Scientist: The target is a single-stranded DNA-binding protein from Neisseriaceae: MIDGVLSGKLLLPPKTMYTVRGTEYVIAKMTVYGYANSNLQVENLDGDIIAFDRAVCAELKNKKQGDVFSILGTITPILKKKPSTGQELPLTLYITARKLYDGYVTDQARGKGKIFQVLGC

The starting minibinder is: SLRELAEYFAKQGDTRNIAIFILMLLRHQAKYAPEEDREFLEKVIEKAKKKYGLEDVELVEISDDDAEDLYEIIKEYPVYRIIFHDILGDQ

The predicted pose of the binder on its target:
């Protein structure tokens, strides 16, 4: 598991779920943007998001399909395989969201530094 | 207690029993959900049963308190979160 910041685009409208006692959690899917420079190529990845924190849920459920945003969270890369062939699929990121930020976070937006420098919340 | 058993499964990495506990939770949630959410959760449960080889397993009823404990376990233990993501995200 990795703590970090990701940027990407919401792929589908978020889905709000409710426990029996009325506590909400939100699930969503996003395309997580990769990174490329002269030495490194990281392709876009699928991201599956779950949010339990009330403030994060409130922000996430108001996002629309195609919105670009960033997530600070716990990230688990999962290597999946096709059941029929055993072929390895691209990594999927399971993301437990702890904080959202509007917009995209890049080295270009913040200058050269750690990839996890974030535009303000 | 159910909480103690759930923590034991987390520490053992017992994927099968973790999936069972998550399905018990989701069925409990579905009982009280609006129809749209219930239909979604029922599809999720049936697909997960096939994925984890649980077609013949009887999902035992749990209390509201047990359900809340399982949500806390999911938040606390990585192996629960991973399987929870896997079950809910496989649409």
């Amino acid at each position: 598991m990795i703590d970090g910041v990701l940027s990407g685009k919401l792929l589908l409208p978020p889905k709000t779920m409710y426990t029996v006692r009325g506590t909400e959690y939100v699930i969503a899917k996003m395309t997580v943007y990769g990174y490329a420079n002269s030495n490194l190529q990281v392709e876009n990845l699928d991201g599956d998001i779950i949010a339990f924190d009330r403030a994060v849920c409130a922000e996430l459920k108001n996002k629309k399909q195609g919105d670009v945003f960033s997530i600070l969270g716990t990230i688990t890369p999962i290597l999946k395989k096709k059941p029929s062939t055993g072929q390895e699929l691209p990594l999927t990121l399971y993301i437990t969201a702890r904080k959202l930020y509007d917009g995209y976070v890049t080295d270009q937006a913040r200058g050269k530094g750690k990839i996890f420098q974030v535009l303000g919340c | 207690s159910l909480r103690e058993l759930a923590e034991y499964f987390a520490k053992q990495g017992d994927t099968r029993n973790i999936a069972i506990f998550i399905l018990m939770l989701l069925r409990h949630q579905a009982k009280y959900a609006p129809e749209e959410d219930r239909e979604f959760l029922e599809k999720v449960i049936e697909k997960a049963k096939k994925k984890y080889g649980l077609e013949d397993v009887e999902l035992v009823e749990i209390s509201d308190d047990d359900a809340e404990d399982l949500y806390e376990i999911i938040k606390e233990y990585p192996v629960y979160r991973i399987i929870f993501h896997d079950i809910l995200g496989d649409q």

Colleague: Every structure and outcome here is computed rather than measured, with effects inferred by comparing predicted interfaces.

Scientist: The first round is G89->L, in the binder's fifth helix, where glycine makes only a backbone hydrogen bond to target K29. Does it make the binder less effective in the predictions?

Colleague: No, more effective, so this becomes the working design. L89 keeps that bond and packs against target I27, D48 and I50, probably covering greasy surface that glycine leaves bare. Binder H85 also gains hydrogen bonds to the backbone of target D48 and I95.

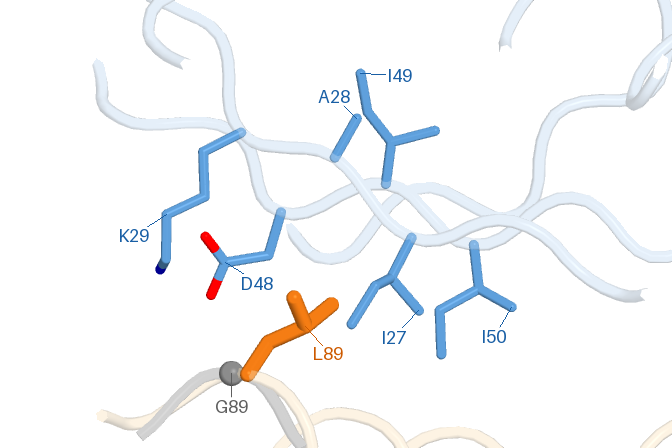
Binder G89->L near target I27, K29, D48 and I50, with the old side chain gray, the new one orange and target residues blue. Here and below, any dashes link polar atoms that lie close in one sampled model; the text goes by what most predictions agree on, which may be fewer bonds.

Scientist: In the same helix, D86 packs against target Y94 and hydrogen-bonds to it. After D86->E, how does predicted binding compare with the working design?

Colleague: It's comparable, so D86 stays. The longer glutamate still touches Y94 but loses the hydrogen bond, which suggests that bond is dispensable here.

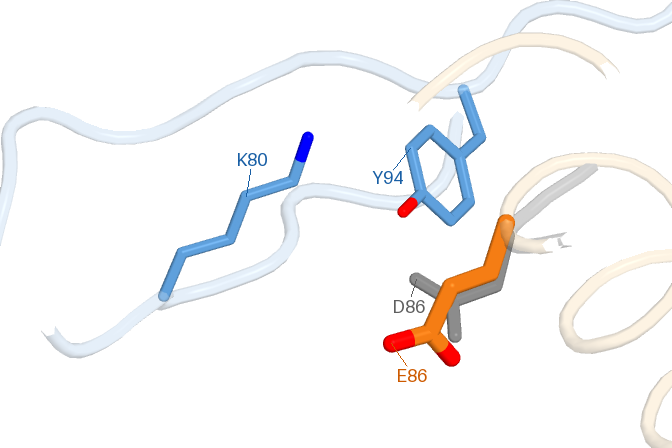
Binder D86->E beside target K80 and Y94.

Scientist: Y71, in helix 4, rests on target T19 and Y25. What's the verdict on Y71->A?

Colleague: Unfavorable, with weaker predicted binding. Alanine only grazes T19 and no longer reaches Y25. Removing the ring likely leaves a gap between the two proteins.

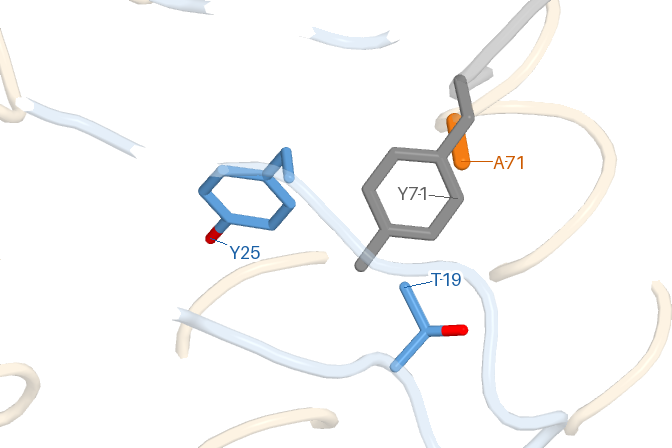
Binder Y71->A beside target T19 and Y25.

Scientist: F40, in helix 3, lies against target K15, M17 and I27. Is predicted binding better after F40->Y, or not?

Colleague: Not better; it's about the same, and we keep F40. Tyrosine holds on to K15 and I27 but loses M17. The ring seems to do the work, with the hydroxyl bringing no net benefit.

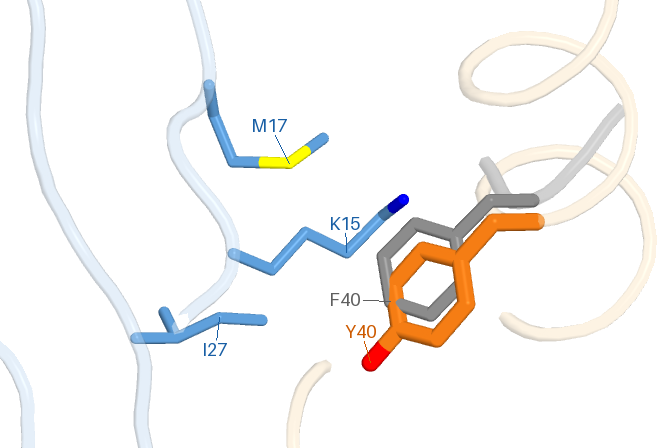
Binder F40->Y with target K15, M17 and I27.

Scientist: Besides its bonds to the target backbone, H85 in helix 5 packs on D48, I50 and Y94. Say we make H85->K. Predicted gain, loss, or no real change?

Colleague: A large loss. Lysine touches target I50, Y94 and I95 and hydrogen-bonds to T96, but the backbone bonds are gone. Burying a charge among mostly nonpolar neighbors is probably costly too.

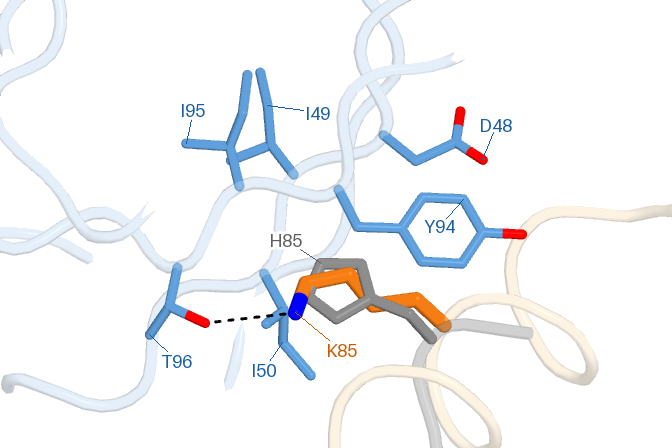
Binder H85->K among target D48, I50, Y94, I95 and T96.

Scientist: Our L89 covers target I27, D48 and I50 and bonds to K29 through the backbone. Tell me whether L89->R raises predicted binding.

Colleague: It doesn't; it lowers it. Arginine forms a salt bridge with D48, but brings positive charge close to K29 and gives up leucine's packing and backbone bond. The salt bridge apparently can't repay those costs.

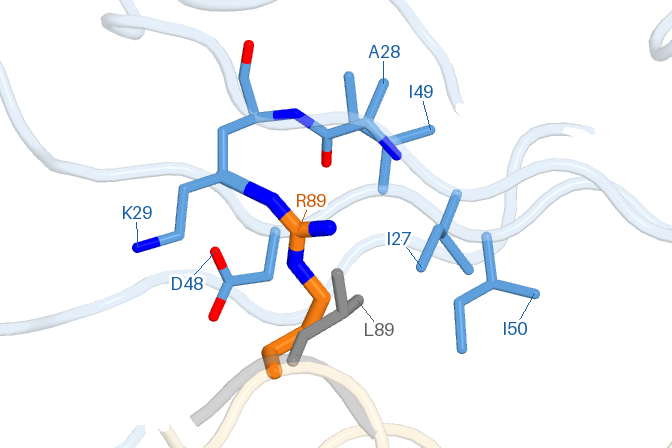
Binder L89->R near target I27, K29, D48 and I50.

Scientist: F84, also in helix 5, sits against target Y25, I50 and F52. Does F84->I make the binder less effective?

Colleague: Yes, less effective, as modelled. Isoleucine just brushes I50 and misses both aromatic residues. It's hydrophobic, but likely too short to span this patch as a flat ring does.

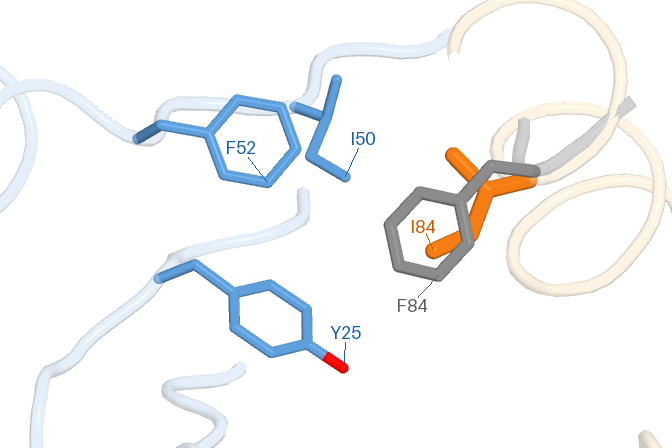
Binder F84->I with target Y25, I50 and F52.

Scientist: Back to D86, with its packing and hydrogen bond to target Y94. How does D86->Q compare with the working design?

Colleague: It's predicted to bind worse. Like glutamate, glutamine keeps the packing and loses the bond. Since only the neutral replacement suffers, negative charge may be what matters, perhaps because target K80 is nearby.

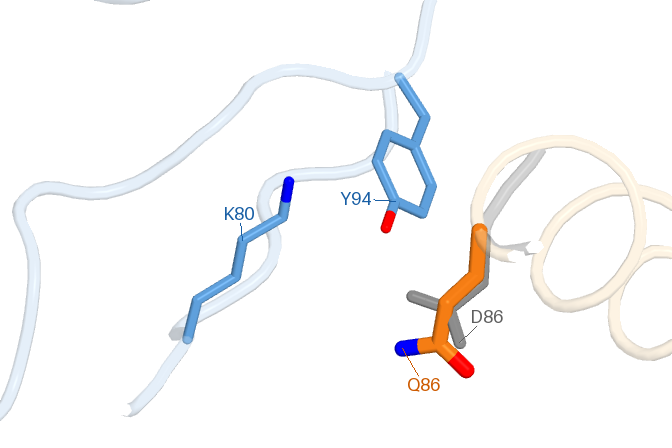
Binder D86->Q beside target K80 and Y94.

Scientist: D37, in helix 3, forms a salt bridge with target K15. What's the verdict on D37->N?

Colleague: Favorable: predicted binding improves, and N37 joins L89 in the working design. Asparagine hydrogen-bonds to the backbone of target T16 and packs on M17, while binder E36 takes over the salt bridge. An amide can donate hydrogen bonds, unlike a charged aspartate, which may suit this target strand.

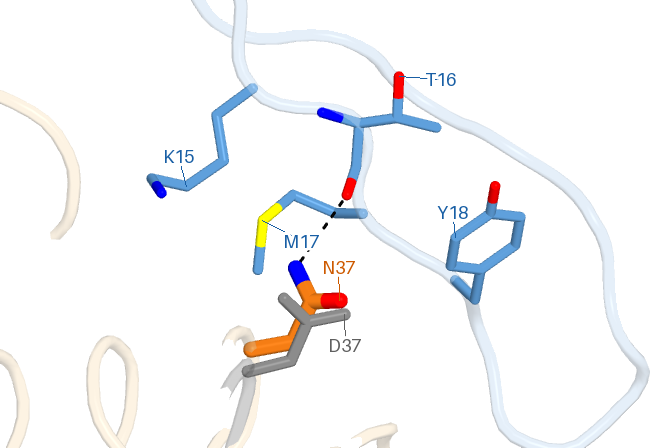
Binder D37->N along target K15, T16, M17 and Y18.

Scientist: Returning to F84, against target Y25, I50 and F52, is predicted binding better after F84->W, or not?

Colleague: Not. It's far worse. Tryptophan reaches the same residues, so its own contacts don't explain the drop. The larger ring may displace its neighbors, since binder H85 loses its bond to the backbone of target I95.

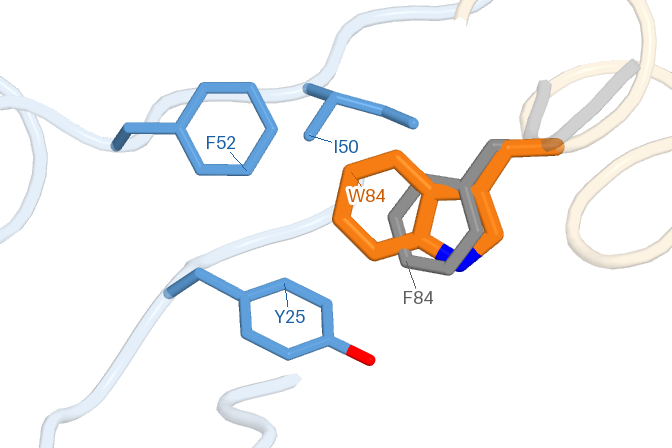
Binder F84->W with target Y25, I50 and F52.

Scientist: D64, in helix 4, only skims target V20 and R21. Say we make D64->Y. Gain, loss, or no real change?

Colleague: A large predicted loss. No reliable arrangement of the complex emerges, so there are no new contacts to interpret. Tyrosine might crowd that target loop, but that's a guess.

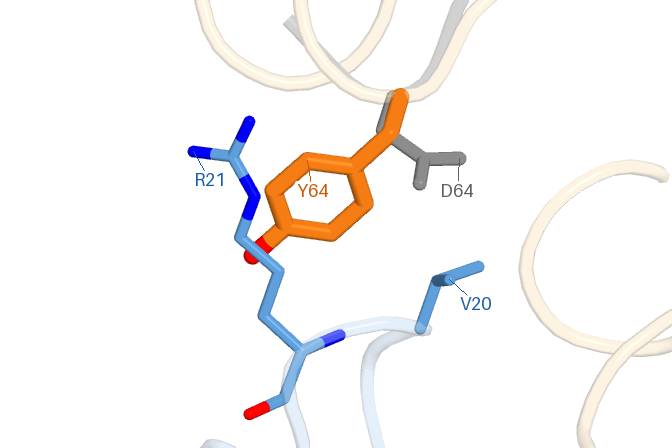
Binder D64->Y, laid onto the earlier design's pose, near target V20 and R21.

Scientist: H85 packs on target D48, I50 and Y94 and bonds to the backbone of D48 and I95. Does H85->M raise predicted binding?

Colleague: It does, so the working design now carries N37, M85 and L89. Methionine gives up those bonds and nestles against D48, I49, I50 and Y94, while binder R81 gains a hydrogen bond to target T96. A flexible, uncharged chain seems to suit this site, suggesting that lysine's trouble is mainly its charge.

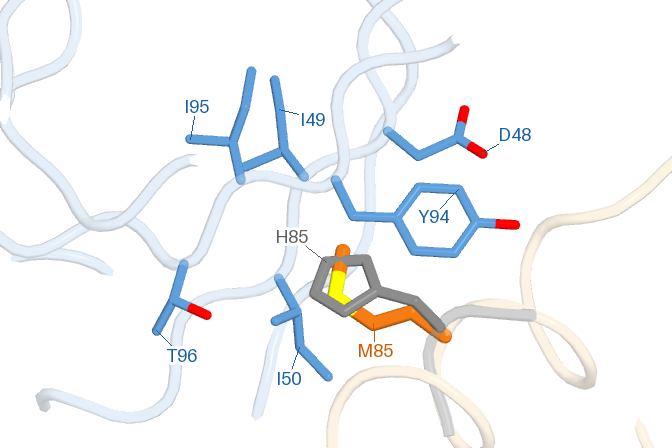
Binder H85->M among target D48, I49, I50 and Y94.

Scientist: K75, in helix 4, lies against target F52. Is the binder predicted to be less effective with K75->E?

Colleague: Yes, less effective. Glutamate still touches F52, so the contacts alone don't say why. An aromatic face attracts positive charge, and reversing the charge may forfeit that attraction.

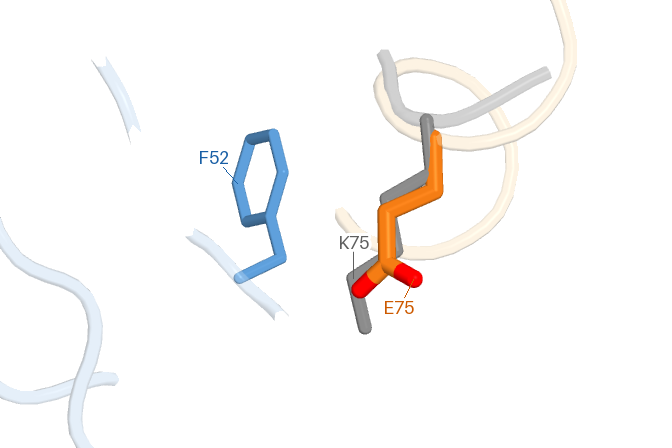
Binder K75->E beside target F52.

Scientist: M85 now fits against target D48, I49, I50 and Y94. After M85->W, how does the binder compare with the working design?

Colleague: It's expected to bind much worse. Tryptophan hydrogen-bonds to the D48 backbone and spreads onto target I95 and T96, but binder R81 loses its hold on T96. The rigid ring is probably too bulky, despite touching more of the target.

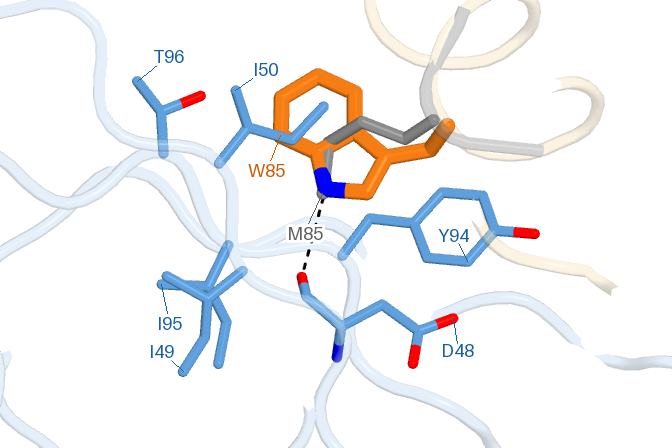
Binder M85->W among target D48, I50, Y94, I95 and T96.

Scientist: D65, in helix 4, makes a salt bridge with target R21. What's the verdict on D65->W?

Colleague: Neutral. Predicted binding is essentially unchanged, and D65 stays. Tryptophan finds no lasting contact with the target, so the lost salt bridge likely contributes little, as is common for pairs exposed to water.

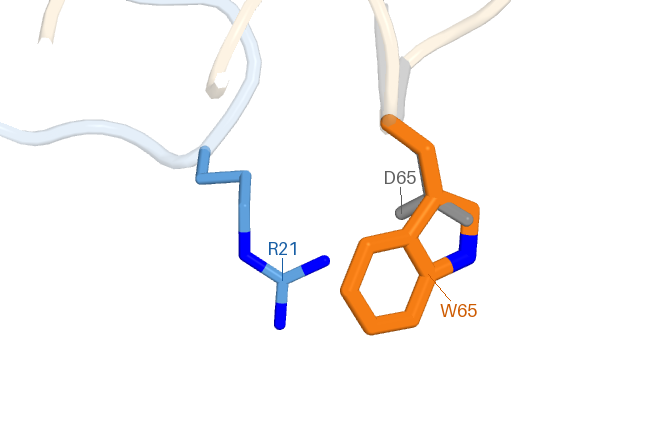
Binder D65->W near target R21.

Scientist: What about F84->Y, at the ring touching target Y25, I50 and F52? Is predicted binding better, or not?

Colleague: Not; it's worse. Tyrosine hydrogen-bonds to Y25 and still packs on Y25 and I50, but loses F52. Accommodating the hydroxyl may shift the ring. With isoleucine and tryptophan also faring worse, this patch seems to select phenylalanine's particular shape.

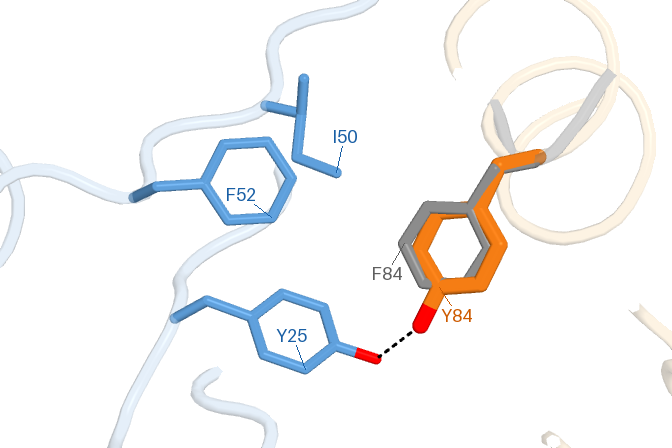
Binder F84->Y with target Y25, I50 and F52.

Scientist: Say we put F40->R into helix 3, replacing the ring on target K15, M17 and I27. Gain, loss, or no real change?

Colleague: A large loss in predicted binding. Arginine makes only glancing contact with those residues. Given that tyrosine is tolerated, the likely causes are the missing aromatic packing and a positive charge near K15.

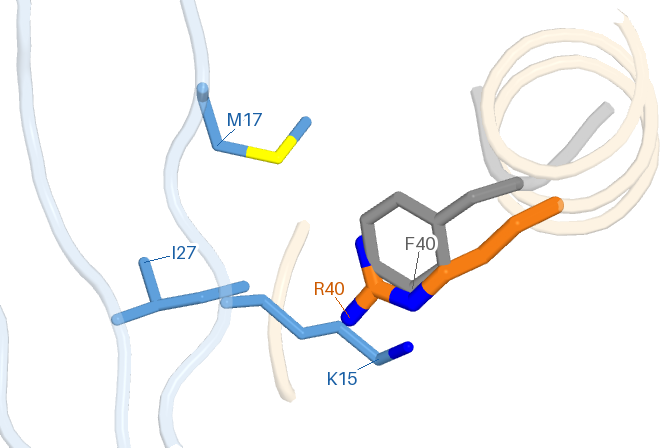
Binder F40->R with target K15, M17 and I27.

Scientist: Which design comes out best overall?

Colleague: The one with G89->L, D37->N and H85->M. It's predicted to bind far better than the starting design, and its modelled interface is confident. Its sequence is: SLRELAEYFAKQGDTRNIAIFILMLLRHQAKYAPEENREFLEKVIEKAKKKYGLEDVELVEISDDDAEDLYEIIKEYPVYRIIFMDILLDQ

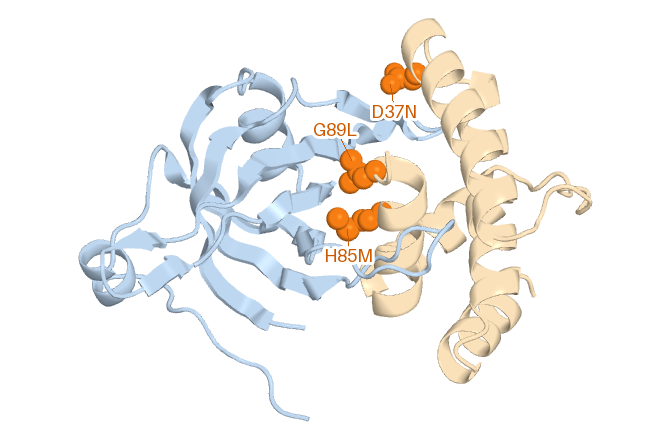
The whole final complex, with the target pale blue, the binder pale orange and side chains that differ from the start as orange spheres.

Scientist: So what does this target want from a binder?

Colleague: The predictions favor closely fitted nonpolar side chains against its strands. In binder helix 5, that means phenylalanine at 84 for target Y25, I50 and F52, flexible methionine at 85 for the stretch from D48 to I50 and for Y94, and leucine at 89 for I27 and K29. They also favor an aromatic ring at binder 40 over target K15 and I27, and tyrosine rather than alanine at 71, beside target T19.

Among the binder's polar positions, they prefer asparagine at 37 for the target's T16 backbone, an acid at 86 beside target Y94, and lysine over glutamate at 75 against target F52. The salt bridge from binder 65 looks optional.

They disfavor positive charge at binder 40, 85 and 89, tryptophan at 84 or 85, isoleucine or tyrosine at 84, and tyrosine at 64. In these models, a new hydrogen bond or salt bridge seldom makes up for a poorer fit.